# An antibody Fv against a GIY-YIG domain protein

The starting design is an antibody Fv that sits across helices and strands of a GIY-YIG domain-containing protein from Bacillota. All structures and binding outcomes here are computational estimates, and none has been measured.

Target: MRIFFFLGASGLFYVYIVECKDGTLYTGWTVDIEKRLTAHNRGKGAKYTRSRFPVVLKYLEQVASKPEAFQREYSIKQLTREQKYQLIAQSKSDQLT

Starting design: VH: EVQLVQSGAEVKKPGSSVKVSCKASGYTFTDYLISWVRQAPGQGLEWMGEIYPGRDITYYAQKFQGRVTITADESTSTAYMELSSLRSEDTAVYYCAREDLWDNIPFDYWGQGTLVTVSS VL: NFMLTQPHSVSESPGKTVTISCTRSSGKIPIPLLQWYQQRPGSAPTTVIYRGNNRPSGVPDRFSGSIDSSSNSASLTISGLKTEDEADYYCQSLDDSSNTYVFGGGTKLTVL

A model of the two together, with the target as the first chain:
Amino acid sequence: MRIFFFLGASGLFYVYIVECKDGTLYTGWTVDIEKRLTAHNRGKGAKYTRSRFPVVLKYLEQVASKPEAFQREYSIKQLTREQKYQLIAQSKSDQLT
Amino acid sequence: EVQLVQSGAEVKKPGSSVKVSCKASGYTFTDYLISWVRQAPGQGLEWMGEIYPGRDITYYAQKFQGRVTITADESTSTAYMELSSLRSEDTAVYYCAREDLWDNIPFDYWGQGTLVTVSS
Amino acid sequence: NFMLTQPHSVSESPGKTVTISCTRSSGKIPIPLLQWYQQRPGSAPTTVIYRGNNRPSGVPDRFSGSIDSSSNSASLTISGLKTEDEADYYCQSLDDSSNTYVFGGGTKLTVL
């Protein structure tokens, strides 16, 4: 997971993966990841996650635009469960450098 | 039930401004985008811009940049679109529409429309 | 910048199938960025297809969407045509260079 530790970032777009209570994965995008996770965990999220909260953030990627967010989310949604976990594992390795 | 209720029709003179309201109900206002789309008489749909009310993040179509201002009031769950320097070609029905960010359904609910007539 | 071109009008008999095309003038149509709206006279539009071929709740399965990359076009197909389907139909996409939604010019469907 990539985390900002400096200046607040207004107008940025995020693509993310959460792990649901039942162990399944959900992919989404947002302009406000903290607010999005809060909504998921109040049972106010997407249809898929409303019966599967709480969720845990597993992957976060920043993109430059809304069209890029849509296309990246679509591309990640086409991945198998195993491929999504490989993506999650790579993002954790990148954070350690 | 999700509803978007817009302010009533307006008649304006060229060079003036109009501000159309869009009151949202039946959902958490700050969790969804609001877009503004207009339709001139006998014409197609034209996107004007959008706001993410929880962050005050806005994007405007290039055609309207500098003339349009989109705002939101969280306390009243109301979005606003203000268009300045009005011209006769701005005569149109103006719609607000909600974008579902959860399942990525652009414009899943629409307001009833607000007719703005610009005439001298 | 690109344009989305639709036929001005199409017509078909009840019970038959109609297809409405939407052709992008430049660049490829990104599958997750293409939607279809229905607008009945005097009413606001409603979404009938989003992200290529997904239907919102309440839209009957006789509505379907497809994208043909070879012709750089999308299609809305309505099978089992009903008189209530008579409306204007708009395709719409998101311009990946400007973050701008672009609508097609609209197609008037007549059910005779």

Numbering is sequential along each chain, and binder residues are labelled heavy or light. Heavy CDR3 lies against target Tyr26, Trp29 and Arg36, while heavy CDR1 and CDR2 reach target Val31, Asp32 and Lys35. The light chain covers the target helix bearing Pro67, Phe70, Gln71 and Tyr74. Heavy Glu50, heavy Glu99 and light Tyr101 converge on target Lys66.

## The rim and target Lys66

Trial 1 makes the substitution heavy T30Q, replacing a threonine that hydrogen bonds to target Lys35. Predicted binding is essentially unchanged, and the starting design remains the current lead. The glutamine finds no steady partner and heavy Asp31 loses its salt bridge to that lysine, suggesting these contacts are dispensable.

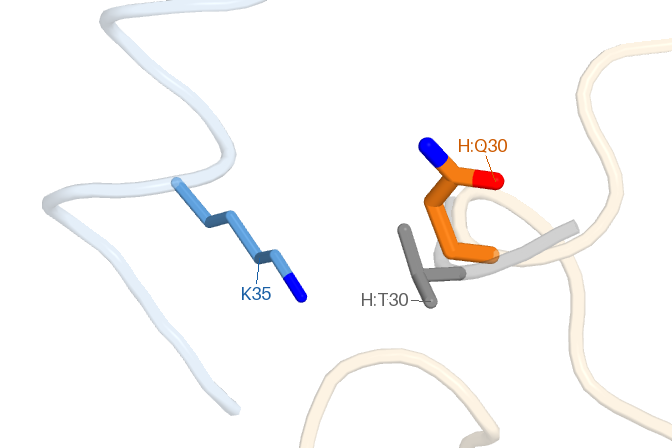
Heavy T30Q beside target Lys35, with the old side chain gray, the new one orange and the target blue. These views use one predicted model apiece and draw its polar contacts as dashes; the discussion ignores those that don't recur across predictions.

Trial 2 pairs heavy D103W with light P32D. The aspartate grazes target Ala46 and Lys47, and the proline rests on target Gln71 and Tyr74. The pair underperforms badly in silico and yields no reliable pose. Added bulk or a charge against a packing surface could be responsible, but the effects cannot be separated.

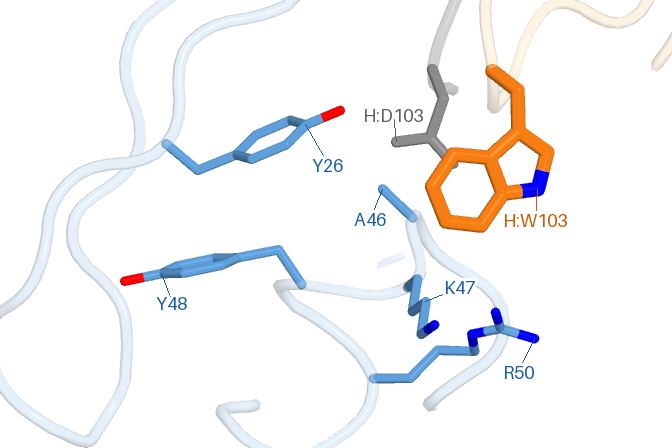
Heavy D103W near target Tyr26, Ala46, Lys47, Tyr48 and Arg50.

Trial 3, heavy E50R, replaces a glutamate salt-bridged to target Lys66. Predicted binding is greatly reduced. The complex cannot be placed with confidence, plausibly because a longer, positive side chain now faces the lysine.

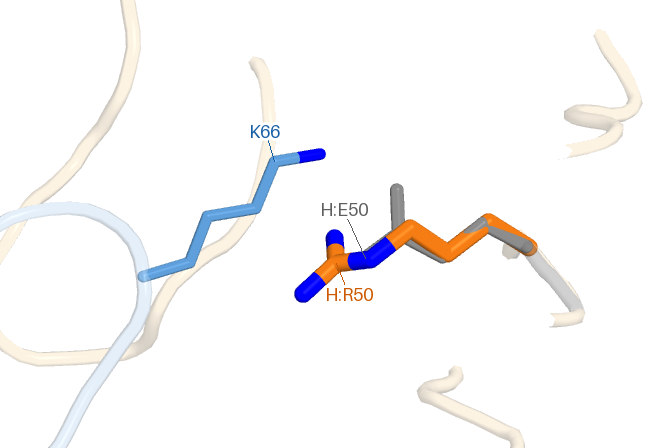
Heavy E50R laid onto the earlier design's pose, with target Lys66.

In trial 4, heavy I57E changes an isoleucine lying against target Gly11. The variant underperforms the current lead in silico. Its pose is uncertain, though a carboxylate may be costly to shield from water here.

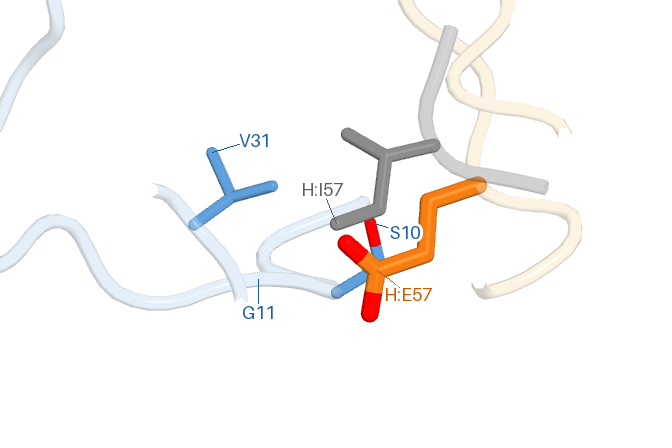
Heavy I57E with target Ser10, Gly11 and Val31.

## Around the target's Phe70 helix

Trial 5 combines heavy T30Y and heavy N104S. The threonine hydrogen bonds to target Lys35, while the asparagine does so to target Trp29 and Glu73 and touches Phe70. Predicted binding holds level. The tyrosine leans on the lysine, the heavy Asp31 salt bridge disappears, and the serine scarcely reaches the asparagine's partners. Unless the substitutions offset each other, the lost hydrogen bonds seem to contribute little.

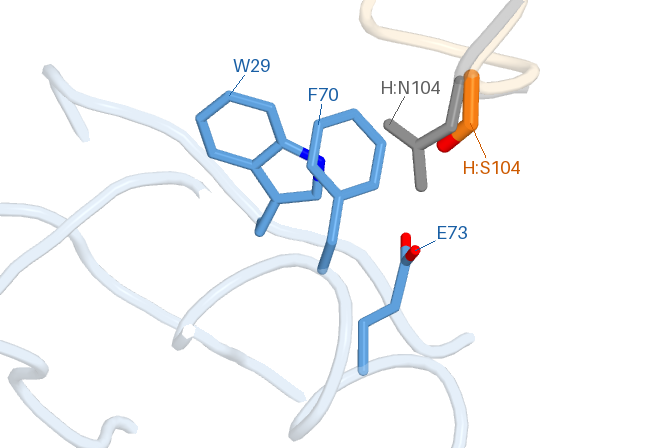
Heavy N104S with target Trp29, Phe70 and Glu73.

Trial 6 tests light D95F, where the aspartate only brushes target Pro67. The computed outcome is about the same. The ring also barely reaches that proline, which may explain the indifference. Light Asn99 loses its contact there, and heavy Arg55 its hydrogen bond to the target Val31 backbone, without evident net cost.

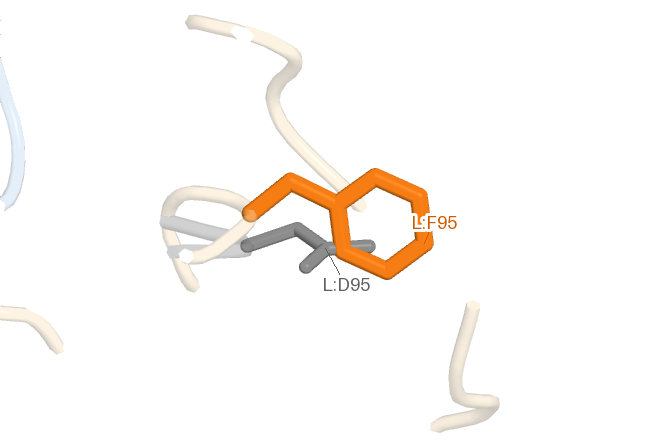
Light D95F, with no target residue close enough to draw.

Trial 7, light P32Y, replaces the proline on target Gln71 and Tyr74. Predicted binding is effectively unchanged. The tyrosine keeps both contacts and adds target Phe70, so covering more of this helix apparently brings little by itself.

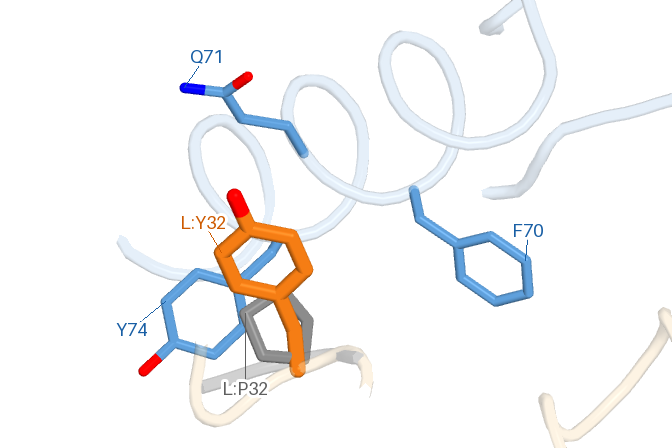
Light P32Y with target Phe70, Gln71 and Tyr74.

Trial 8 introduces light Y101E at a tyrosine hydrogen bonded to target Lys66. The variant roughly matches the current lead in silico. The glutamate forms a salt bridge instead, perhaps an even trade because the lysine already has acidic partners.

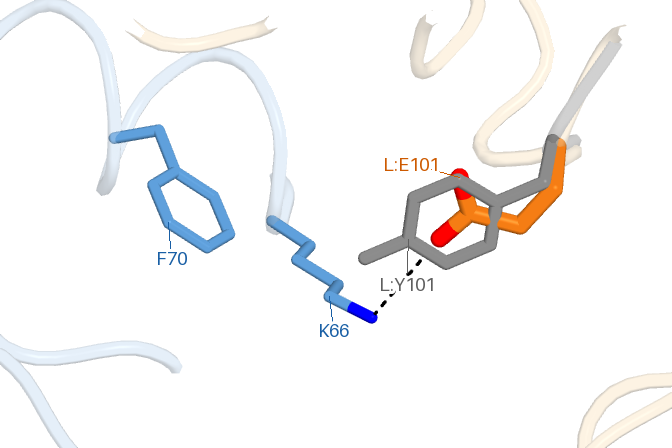
Light Y101E with target Lys66 and Phe70.

Trial 9 joins heavy I57K to light D96F. The isoleucine contacts target Gly11, and the aspartate skims target Pro67 and Gln71. Predicted binding is reduced, and no dependable pose emerges. Together with trial 4, this suggests heavy position 57 dislikes either charge, although the light substitution may contribute.

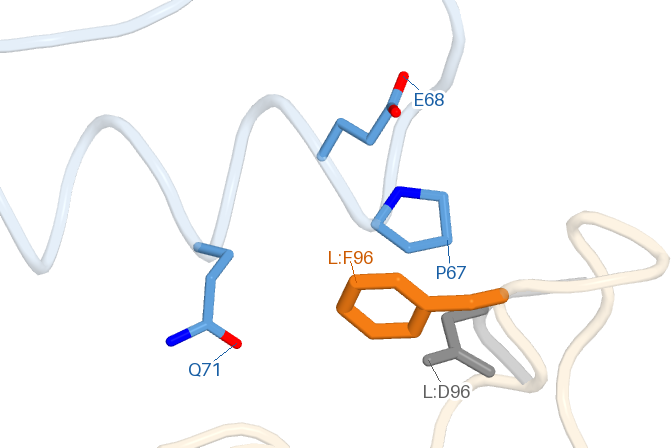
Light D96F near target Pro67, Glu68 and Gln71.

## Heavy CDR3 and target Trp29

Trial 10, still on the starting design, is heavy L101S. The leucine sits against target Trp29, and its backbone hydrogen bonds to target Arg36. Predicted binding is greatly improved, and this variant becomes the current lead. The serine keeps the tryptophan contact and hydrogen bonds to the arginine. Heavy Asp103 now meets target Ala46 and bonds to the Lys47 backbone, while light Asn99 bonds to the target Lys66 backbone. A smaller, polar residue probably lets the loop and its neighbours settle more closely.

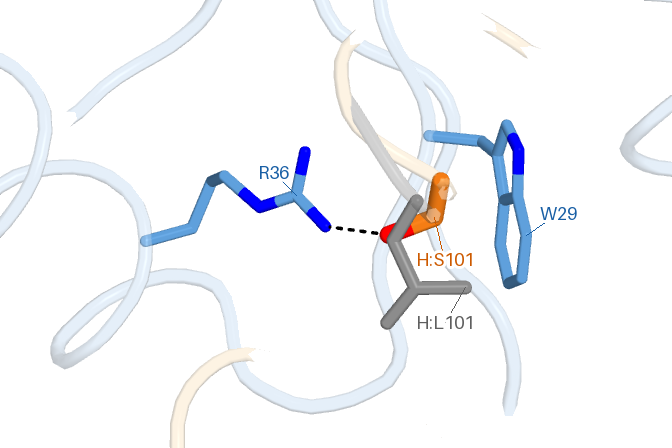
Heavy L101S with target Trp29 and Arg36.

Trial 11 makes heavy N104W and light I31F. In the current lead, the asparagine hydrogen bonds to target Glu73 and the isoleucine touches target Tyr74. This combination underperforms in silico. The tryptophan trades that bond for contact with target Trp29 and Phe70, and the phenylalanine stays on Tyr74. Light Pro30 and Pro32 leave target Gln71, and heavy Asp31 loses its salt bridge, so one or both rings may shift the fit.

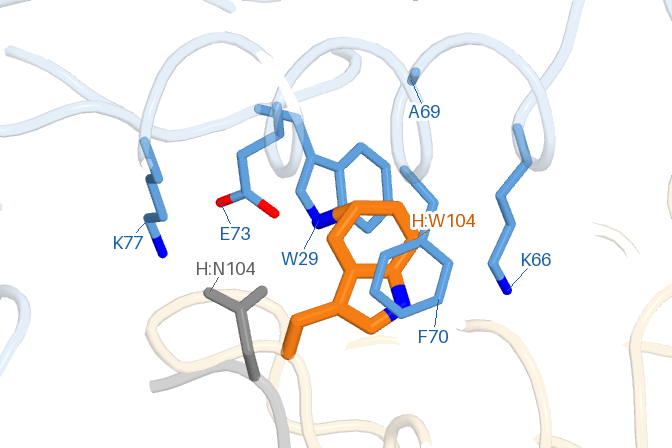
Heavy N104W among target residues including Trp29, Phe70 and Glu73.

Trial 12 couples heavy Y32W with heavy E99K. The tyrosine hardly touches target Arg50, and the glutamate pairs with target Lys66. Predicted binding falls sharply, leaving no trustworthy pose. Repulsion at the lysine would echo trial 3, but the tryptophan's share is unknown.

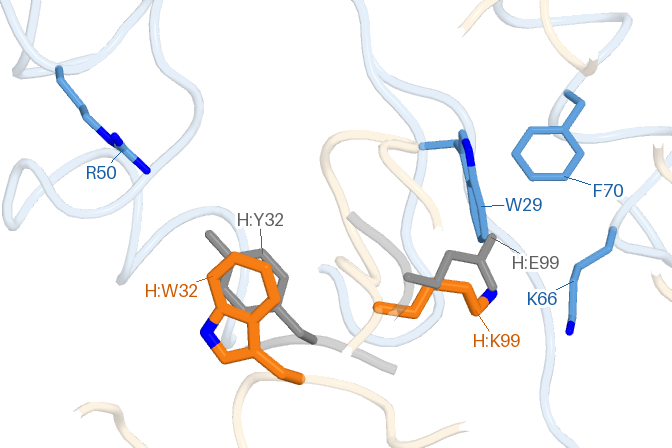
Heavy E99K and Y32W with target Trp29, Arg50, Lys66 and Phe70.

## The light and heavy flanks

Trial 13 is light R51Y, at an arginine that forms a salt bridge with target Glu73 and sits near the like-charged target Lys77. Predicted binding stays much the same. The tyrosine only grazes target Phe70 and Glu73, and light Pro32 leaves target Gln71. Removing an attraction and a repulsion together may balance out.

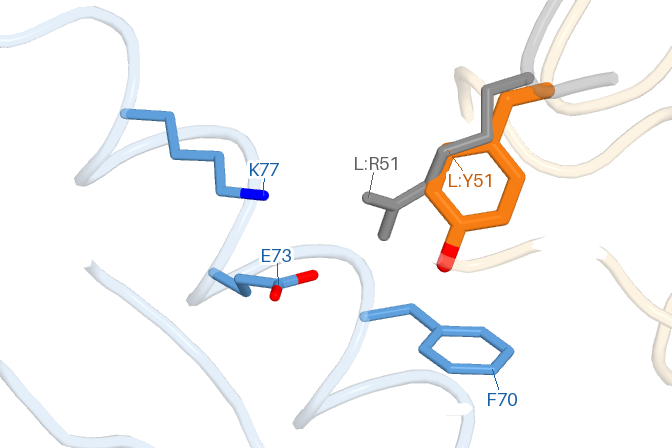
Light R51Y with target Phe70, Glu73 and Lys77.

In trial 14, heavy R55Y replaces an arginine that rests against target Asp32 in a salt bridge. The variant keeps pace with the current lead in silico. Its ring spreads over target Val31, Asp32 and Lys35. That may compensate for the missing charge pair and for contacts lost by heavy Asp31, heavy Asp103 and light Leu94.

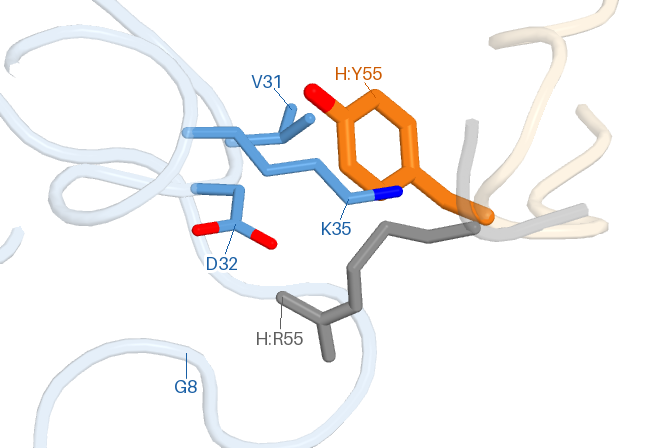
Heavy R55Y with target Gly8, Val31, Asp32 and Lys35.

Trial 15, light P32V, again changes the proline against target Gln71 and Tyr74. Predicted binding shows no clear change. The valine keeps both and adds target Phe70, while light Ile31 leaves Tyr74 and the heavy Asp31 salt bridge breaks. The position appears to accept varied uncharged side chains.

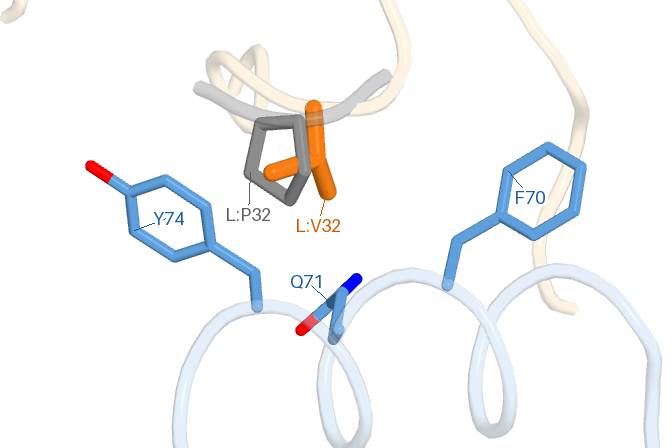
Light P32V with target Phe70, Gln71 and Tyr74.

## The target's Lys35 to His40 helix

Trial 16 applies heavy W102F. The tryptophan lies across target Arg36, Ala39, His40, Gly45 and Ala46, with its backbone hydrogen bonded to target Tyr26. The variant outperforms the current lead in silico and replaces it. The phenylalanine retains all but the histidine contact. Heavy Glu99 gains target Trp29 and light Pro32 gains target Phe70, while heavy Ile57 loses target Val31. The smaller ring may fit this patch more easily.

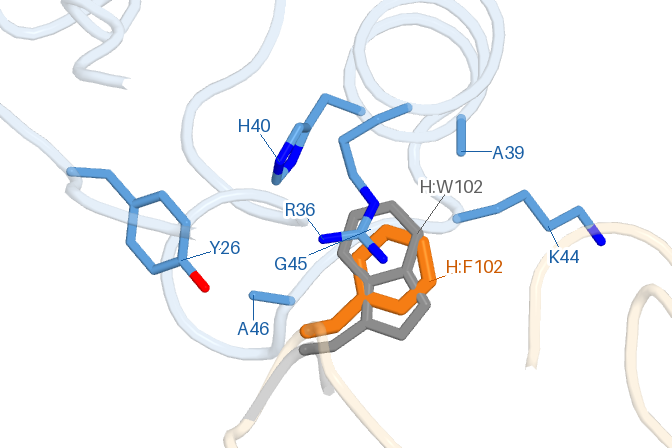
Heavy W102F with target residues including Tyr26, Arg36, Ala39, His40 and Ala46.

Trial 17 combines heavy L33I and heavy G54S. The leucine is at the edge of contact with target Trp29, as the glycine is with target Lys35. Predicted binding is improved, and both substitutions are kept. The serine rests on Lys35, while the isoleucine only brushes target Trp29 and Lys66. Heavy Thr30 gains packing against target Lys35, heavy Tyr52 exchanges target Asp32 for Trp29, and heavy Arg55 bonds to the target Val31 backbone. The contacts gained in trial 16 disappear. Heavy CDR1 and CDR2 may be better seated, but neither substitution can be credited alone.

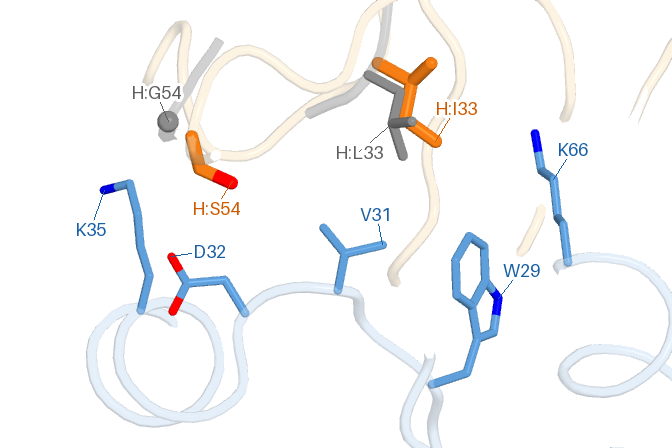
Heavy G54S and L33I with target Trp29, Val31, Asp32, Lys35 and Lys66.

## The whole interface

The highest-ranked design carries heavy L33I, G54S, L101S and W102F. It far outperforms the start in silico, and its interface is confidently predicted.

Final design: VH: EVQLVQSGAEVKKPGSSVKVSCKASGYTFTDYIISWVRQAPGQGLEWMGEIYPSRDITYYAQKFQGRVTITADESTSTAYMELSSLRSEDTAVYYCAREDSFDNIPFDYWGQGTLVTVSS VL: NFMLTQPHSVSESPGKTVTISCTRSSGKIPIPLLQWYQQRPGSAPTTVIYRGNNRPSGVPDRFSGSIDSSSNSASLTISGLKTEDEADYYCQSLDDSSNTYVFGGGTKLTVL

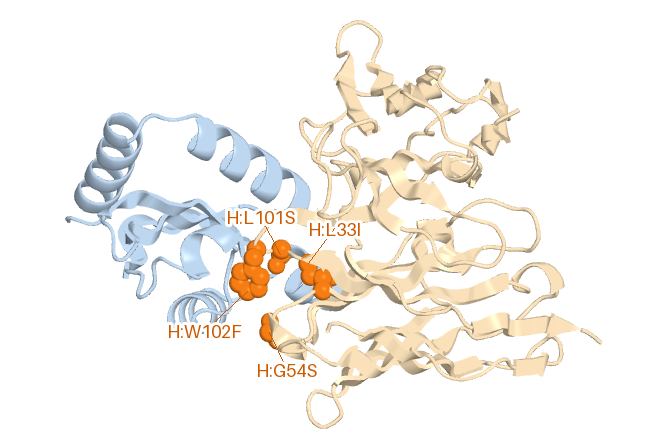
The final complex, with the target pale blue, the binder pale orange and side chains that differ from the start as orange spheres.

The predictions favor a heavy CDR3 with a small polar residue at 101, beside target Trp29 and Arg36, and phenylalanine over tryptophan at 102, against target Ala39, Gly45 and Ala46. They also favor glutamates at heavy 50 and 99 around target Lys66, a nonpolar residue at heavy 57, and the pairing of heavy Ile33 with Ser54. The light chain covers the target's Phe70 helix with largely nonpolar side chains, and proline, valine or tyrosine serves at light 32. Heavy 30 and 55 and light 51, 95 and 101 tolerate the substitutions tried.

The clearest things to avoid are positive charge facing target Lys66 and charge at heavy 57. Tryptophan at heavy 103 or 104 and aspartate at light 32 are also suspect, though each appears only alongside another substitution.